Designing a nanobody against a viral cyclin-domain protein

The target is a cyclin N-terminal domain-containing protein from a viral metagenome, and the sequence may represent just one domain. Its site combines aromatic and aliphatic side chains on a helix with neighboring loops and charged residues. All structures and binding effects described here are computed, not measured.

Target sequence: MAYSSVTKFIDYINSISVNEKIIINASNSRVKSLICMHKPQISINDYLRRIFKSEIIDVQNYDAIILHTVNLLHYLKTKGIYLNPYSSHRILSTLIMLSSKIIEEYPHSNWYWSLLCGVSLQDINIMERSMMHLLEHNLHIVISQKQALNIYKSIY

Starting nanobody: QVQLQESGGGLVQAGGSLRLSCAASERLFNRLLMGWFRQGPGKEREFAAAISVLSPETYYADSVKGRFTISRDNDKNTVYLQMNSLKPDDTAVYYCAARTRPRSDEADEVEEYNYWGQGTQVTVSS

Labels such as W111 always mean target residues. Binder residues are given by position, counted sequentially rather than by an antibody scheme. In the starting design, which is the first lead, CDR1 (positions 29 to 33 here) lies against W111, Y112, L115 and L116. CDR2 (52 to 59) reaches R50 and the loop from G118 to L121, while CDR3 (99 to 114) meets S109, W111, Y112 and E55.

The first candidate changes L to P at position 54, P to Q at 102 and S to N at 104. The leucine touches R50 and L116, the proline W111 and Y112, and the serine grazes W111. Predicted affinity falls. No reliable binding geometry emerges, perhaps because nonpolar contact is sacrificed in both loops.

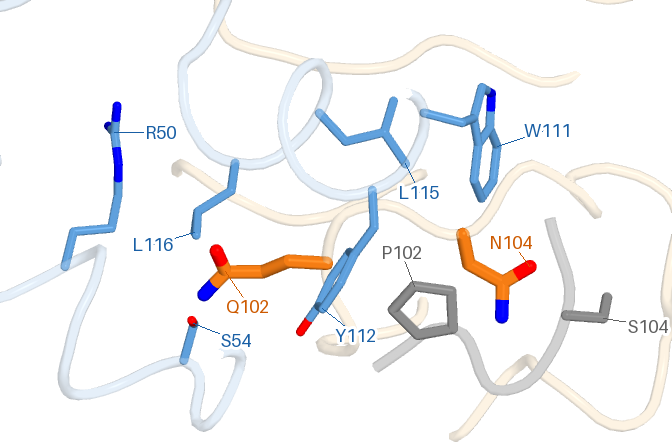
P to Q at 102 and S to N at 104, overlaid on the lead's pose near W111 and Y112, with old side chains gray, new ones orange and target residues blue. Each close-up shows one of several predicted models, with close polar atoms joined by dashes; the text follows the consensus of the predictions, so the two can differ.

Next come S to Q at position 52, L to Y at 54 and S to G at 55. Position 52 skims L115, 54 touches R50 and L116, and 55 meets G118 and V119. Predicted affinity rises, and this becomes the current lead. The longer glutamine rests against L115, and the tyrosine keeps R50, plausibly because aromatic rings suit arginine's flat charged group. The glycine makes little contact, while the proline at 56 gains V119 and the tyrosine at 59 loosens from W111.

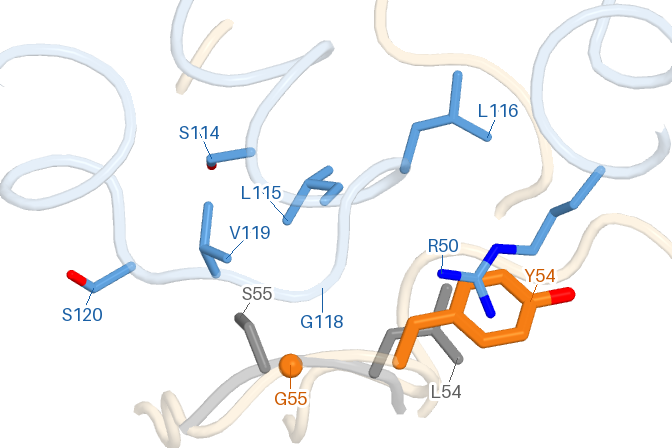
L to Y at 54 and S to G at 55, near R50, L116, G118 and V119.

A CDR3 candidate combines R to K at position 101, A to P at 107 and E to R at 109. Only the alanine touches the target with any regularity, lightly, at W111. Predicted affinity is essentially unchanged, so the lead stays. The lysine forms a salt bridge with E55 and the proline meets W111, contacts that would suggest a gain but bring none.

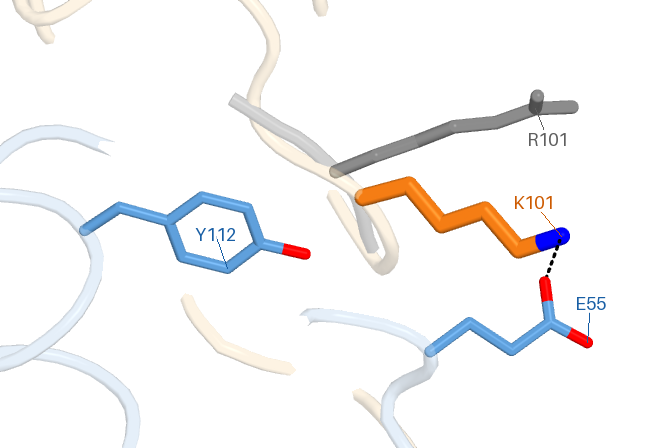
R to K at 101, with E55 and Y112.

Another changes Y to N at position 54, E to I at 57 and D to N at 105. The tyrosine contacts R50, the glutamate touches S120 and hydrogen-bonds to the L121 backbone, and the aspartate hydrogen-bonds to S109 beside W111. Predicted affinity falls sharply. The complex is too uncertain to read, but losing the ring while disturbing polar contacts may be responsible.

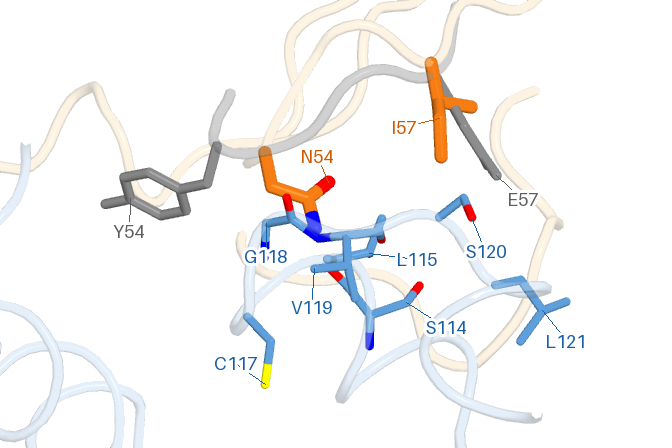
Y to N at 54 and E to I at 57, overlaid on the lead's pose near L115, S120 and L121.

Y to N at position 54 returns with Y to S at 59 and P to S at 102. These residues meet R50, the edges of W111 and L115, and W111 and Y112, respectively. The edits are expected to reduce affinity greatly. No dependable placement is found, and small polar side chains probably cover this surface poorly.

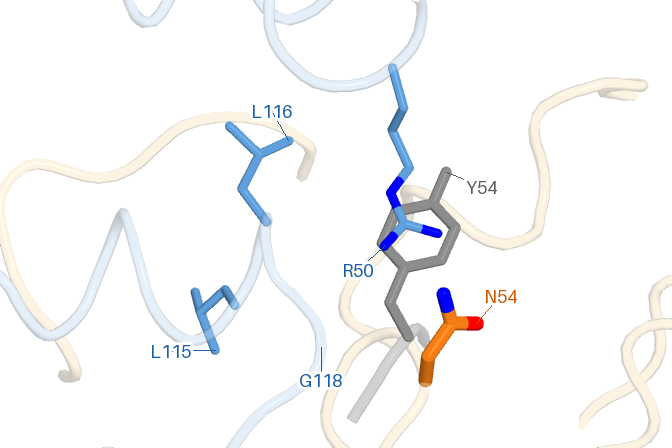
Y to N at 54, overlaid on the lead's pose near R50 and L116.

Within CDR2, a candidate changes Q to E at position 52, Y to W at 54 and Y to D at 59, replacing contacts with L115 and R50 and a light touch on W111 and L115. Predicted affinity drops steeply. Docking is unresolved, possibly because acids beside the nonpolar L115 are costly to shield from water.

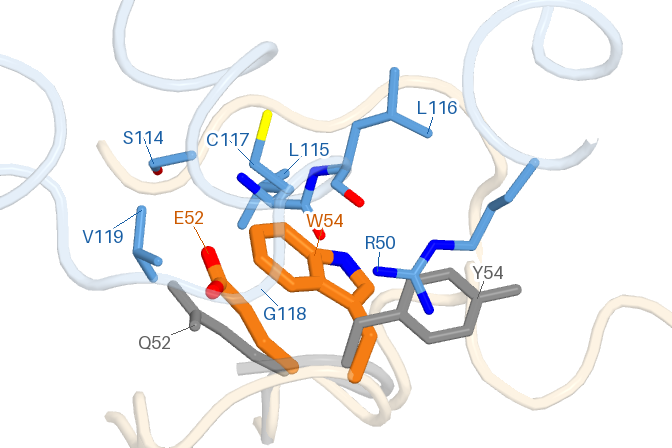
Y to W at 54 and Q to E at 52, overlaid on the lead's pose near R50 and L115.

G to R at position 55, P to L at 56 and Y to E at 59 follow. The glycine brushes G118 and V119, the proline rests on V119 and S120, and the tyrosine skims W111 and L115. A large fall in affinity is predicted. No clear arrangement results, and replacing glycine and proline may reshape the CDR2 turn.

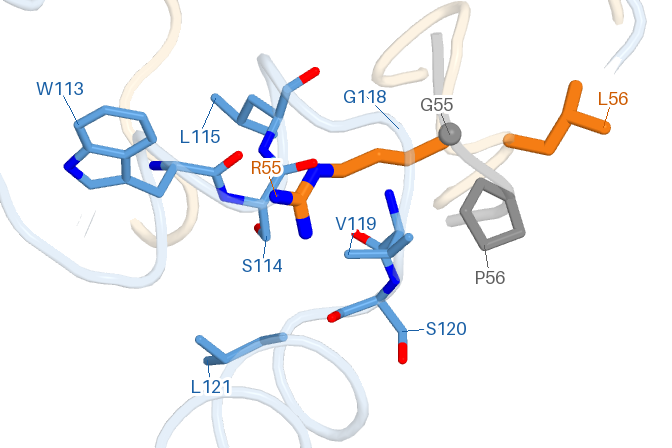
P to L at 56 and G to R at 55, overlaid on the lead's pose near G118, V119 and S120.

Spanning all three loops are L to W at position 33, E to T at 57 and D to Y at 105. The leucine touches W111 and L115, the glutamate S120 and L121, and the aspartate S109 and W111. Predicted affinity falls far. The binder finds no settled position, conceivably because the added rings crowd W111.

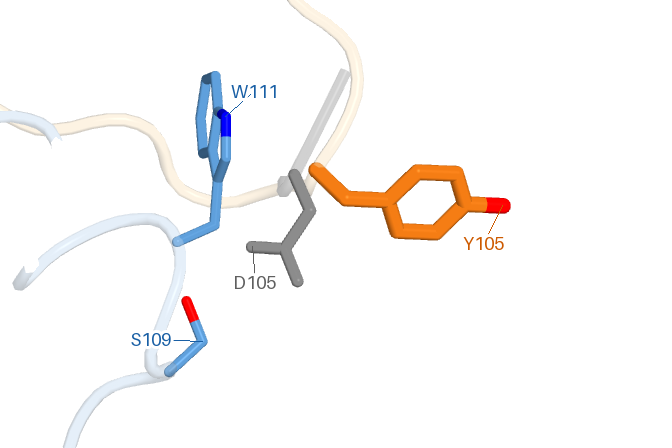
D to Y at 105, overlaid on the lead's pose beside S109 and W111.

The next candidate has P to I at position 56, Y to I at 59 and P to K at 102. The prolines lie against V119 and S120 and against W111 and Y112, while the tyrosine grazes W111 and L115. This is expected to reduce affinity substantially. Contacts cannot be assigned, though removing prolines could loosen both loops.

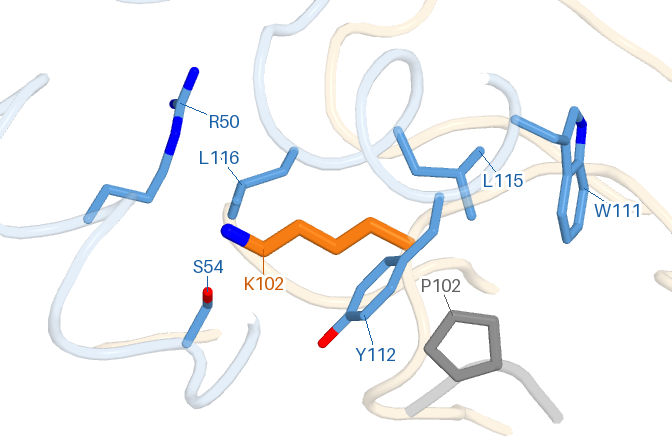
P to K at 102, overlaid on the lead's pose near W111 and Y112.

Y to T at position 54, P to L at 56 and P to V at 102 replace residues touching R50, V119 and S120, and W111 and Y112, respectively. Predicted affinity falls heavily. The interface is undefined even though the proline replacements are nonpolar, hinting that shape matters too.

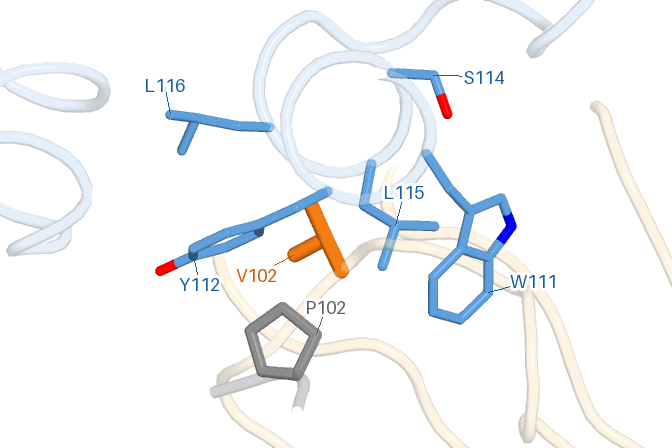
P to V at 102, overlaid on the lead's pose near W111, Y112 and L115.

Another set is F to P at position 29, Y to R at 54, P to I at 102 and A to V at 107. The old residues meet K53, R50, W111 with Y112, and the edge of W111, in that order. The predicted loss of affinity is large. There is no trustworthy complex, and repulsion between the new arginine and R50 is one possible contributor.

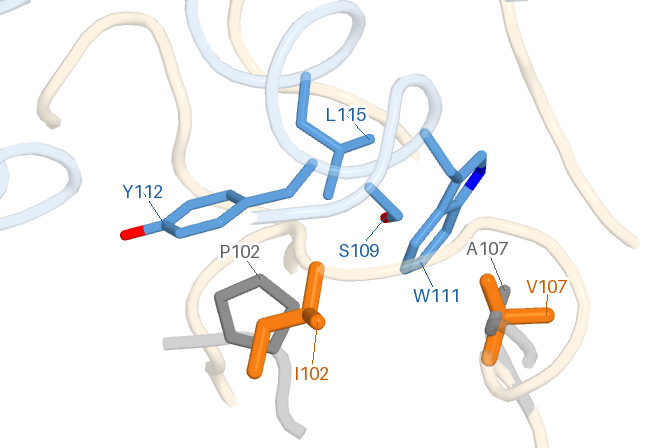
P to I at 102 and A to V at 107, overlaid on the lead's pose near W111 and Y112.

Then come E to V at position 57, R to K at 101 and E to T at 106. Position 57 touches S120 and hydrogen-bonds to L121, 101 has no persistent partner, and 106 grazes W111. These edits are expected to enhance affinity and are carried forward. The valine keeps S120 without the hydrogen bond, the lysine pairs with E55, and the threonine stays peripheral. The glutamine at 52 now hydrogen-bonds to the S114 and V119 backbone and the tyrosine at 54 reaches L116, while 33 leaves L115 and 56 leaves V119 and S120. CDR2 may be better seated, since the same salt bridge accompanied no gain earlier.

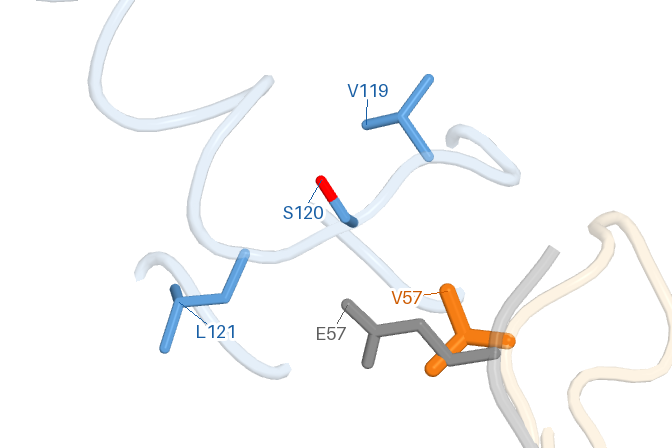
E to V at 57, beside V119, S120 and L121.

On this lead, a candidate changes Q to R at position 52, R to Y at 103, D to N at 105 and A to P at 107. The glutamine touches L115 and bonds to S114 and V119, the arginine has no steady partner, the aspartate meets S109 and W111, and the alanine skims W111. Predicted affinity falls markedly. Its placement is unreliable, perhaps because arginine cannot reproduce the glutamine's backbone bonds.

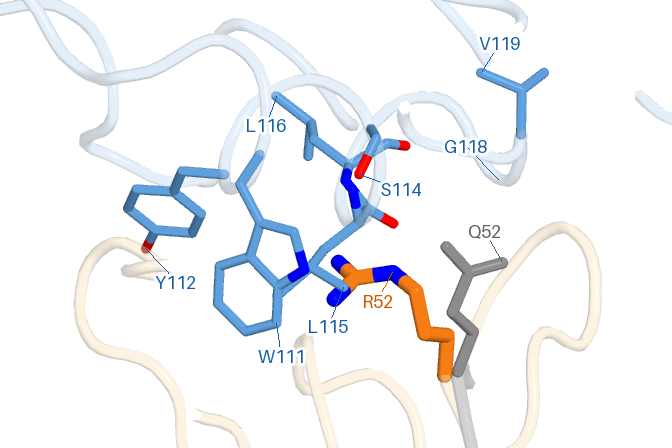
Q to R at 52, overlaid on the lead's pose near S114, L115 and V119.

Y to W at position 54, Y to P at 59 and P to S at 102 come next. Position 54 contacts R50 and L116, 59 hydrogen-bonds to W111, and 102 touches Y112. They are expected to reduce affinity severely. No firm geometry appears, and proline at 59 may distort the strand while forfeiting the hydrogen bond.

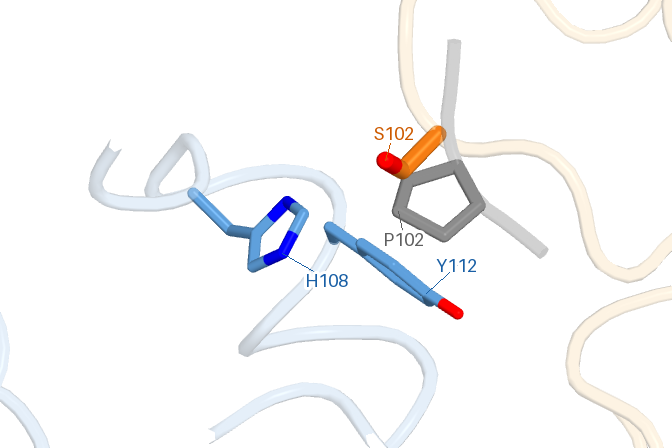
P to S at 102, overlaid on the lead's pose near H108 and Y112.

In CDR3, a candidate changes R to L at position 99, T to V at 100, A to P at 107 and N to K at 114. The arginine lies against W111, position 100 makes a backbone hydrogen bond with Y112, the alanine brushes W111, and the asparagine has no lasting contact. Predicted affinity rises, making this the current lead. The proline rests on W111 and the leucine grazes L115, while 100 and 114 have no steady partners. The glutamine at 52 gains G118 but loses its S114 bond, and the E55 salt bridge disappears. A stiffer, less polar loop may suit W111, although this proline also appeared in candidates that gained nothing.

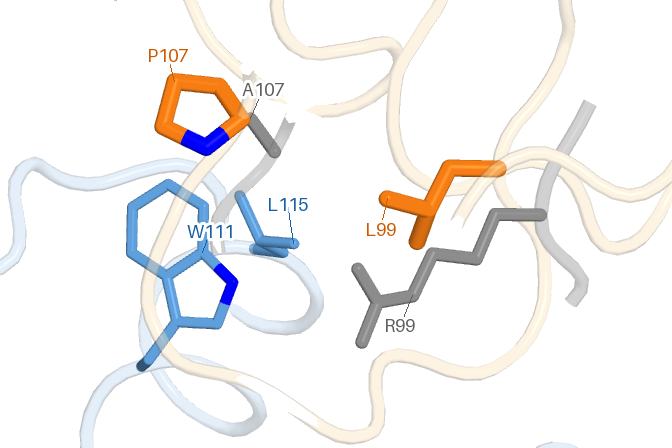
A to P at 107 and R to L at 99, near W111 and L115.

Y to K at position 54, S to A at 104 and T to I at 106 replace contacts with R50 and L116, a backbone hydrogen bond with W111, and a light touch on W111. Predicted affinity falls steeply. The binding mode is uncertain, and lysine may be unwelcome beside the positive R50.

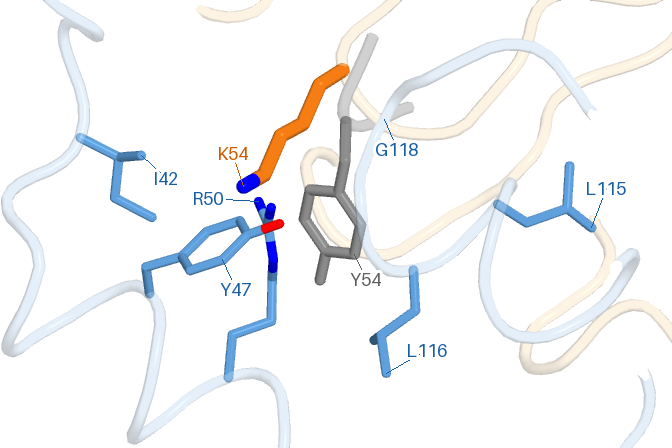
Y to K at 54, overlaid on the lead's pose near R50 and L116.

Another candidate combines Y to W at position 54, L to M at 99 and P to I at 102. The tyrosine meets R50 and L116, the leucine skims L115, and the proline touches W111, Y112 and L115. This is expected to reduce affinity greatly. The tryptophan keeps R50 but loses L116, the isoleucine loses L115, the methionine still skims L115, and the E55 salt bridge returns. Thinner coverage of the target's leucines may contribute, though the contacts hardly explain so large a drop.

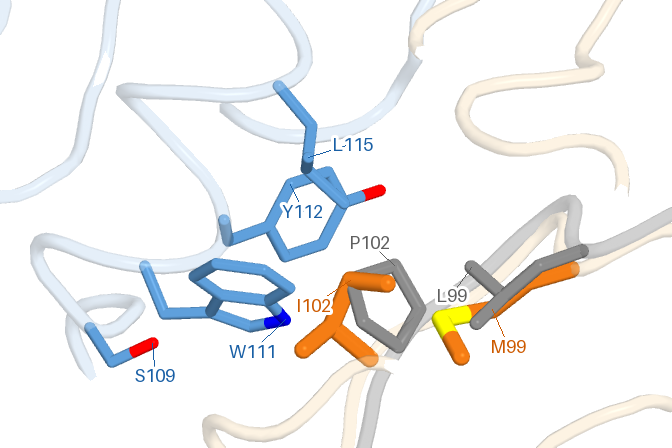
P to I at 102 and L to M at 99, near W111, Y112 and L115.

The best design is therefore the lead that introduced leucine at 99, with a confidently modelled interface and predicted affinity far above the start.

Final nanobody: QVQLQESGGGLVQAGGSLRLSCAASERLFNRLLMGWFRQGPGKEREFAAAIQVYGPVTYYADSVKGRFTISRDNDKNTVYLQMNSLKPDDTAVYYCAALVKPRSDTPDEVEEYKYWGQGTQVTVSS

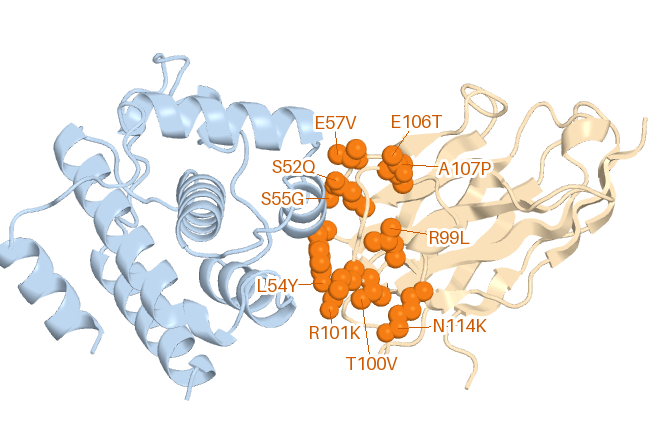
The final complex, with the target pale blue, the binder pale orange and side chains that differ from the start as orange spheres.

The predictions favor compact nonpolar coverage of W111, Y112, L115 and L116, supplied by leucine at 32 and prolines at 102 and 107. Tyrosine at 59, aspartate at 105 and a backbone hydrogen bond from 104 also engage W111. In CDR2 they favor glutamine at 52 to bond with the V119 backbone, tyrosine at 54 to span R50 and L116, glycine and proline at 55 and 56, and valine at 57 against S120. Lysine at 101 lies against Y112, and its salt bridge with E55 appears dispensable.

They disfavor replacing the proline at 102, the tyrosines at 54 and 59 or the aspartate at 105, and putting charge at 52 or positive charge near R50. Every candidate carries several edits, so these preferences describe combinations, and no single edit's contribution is established.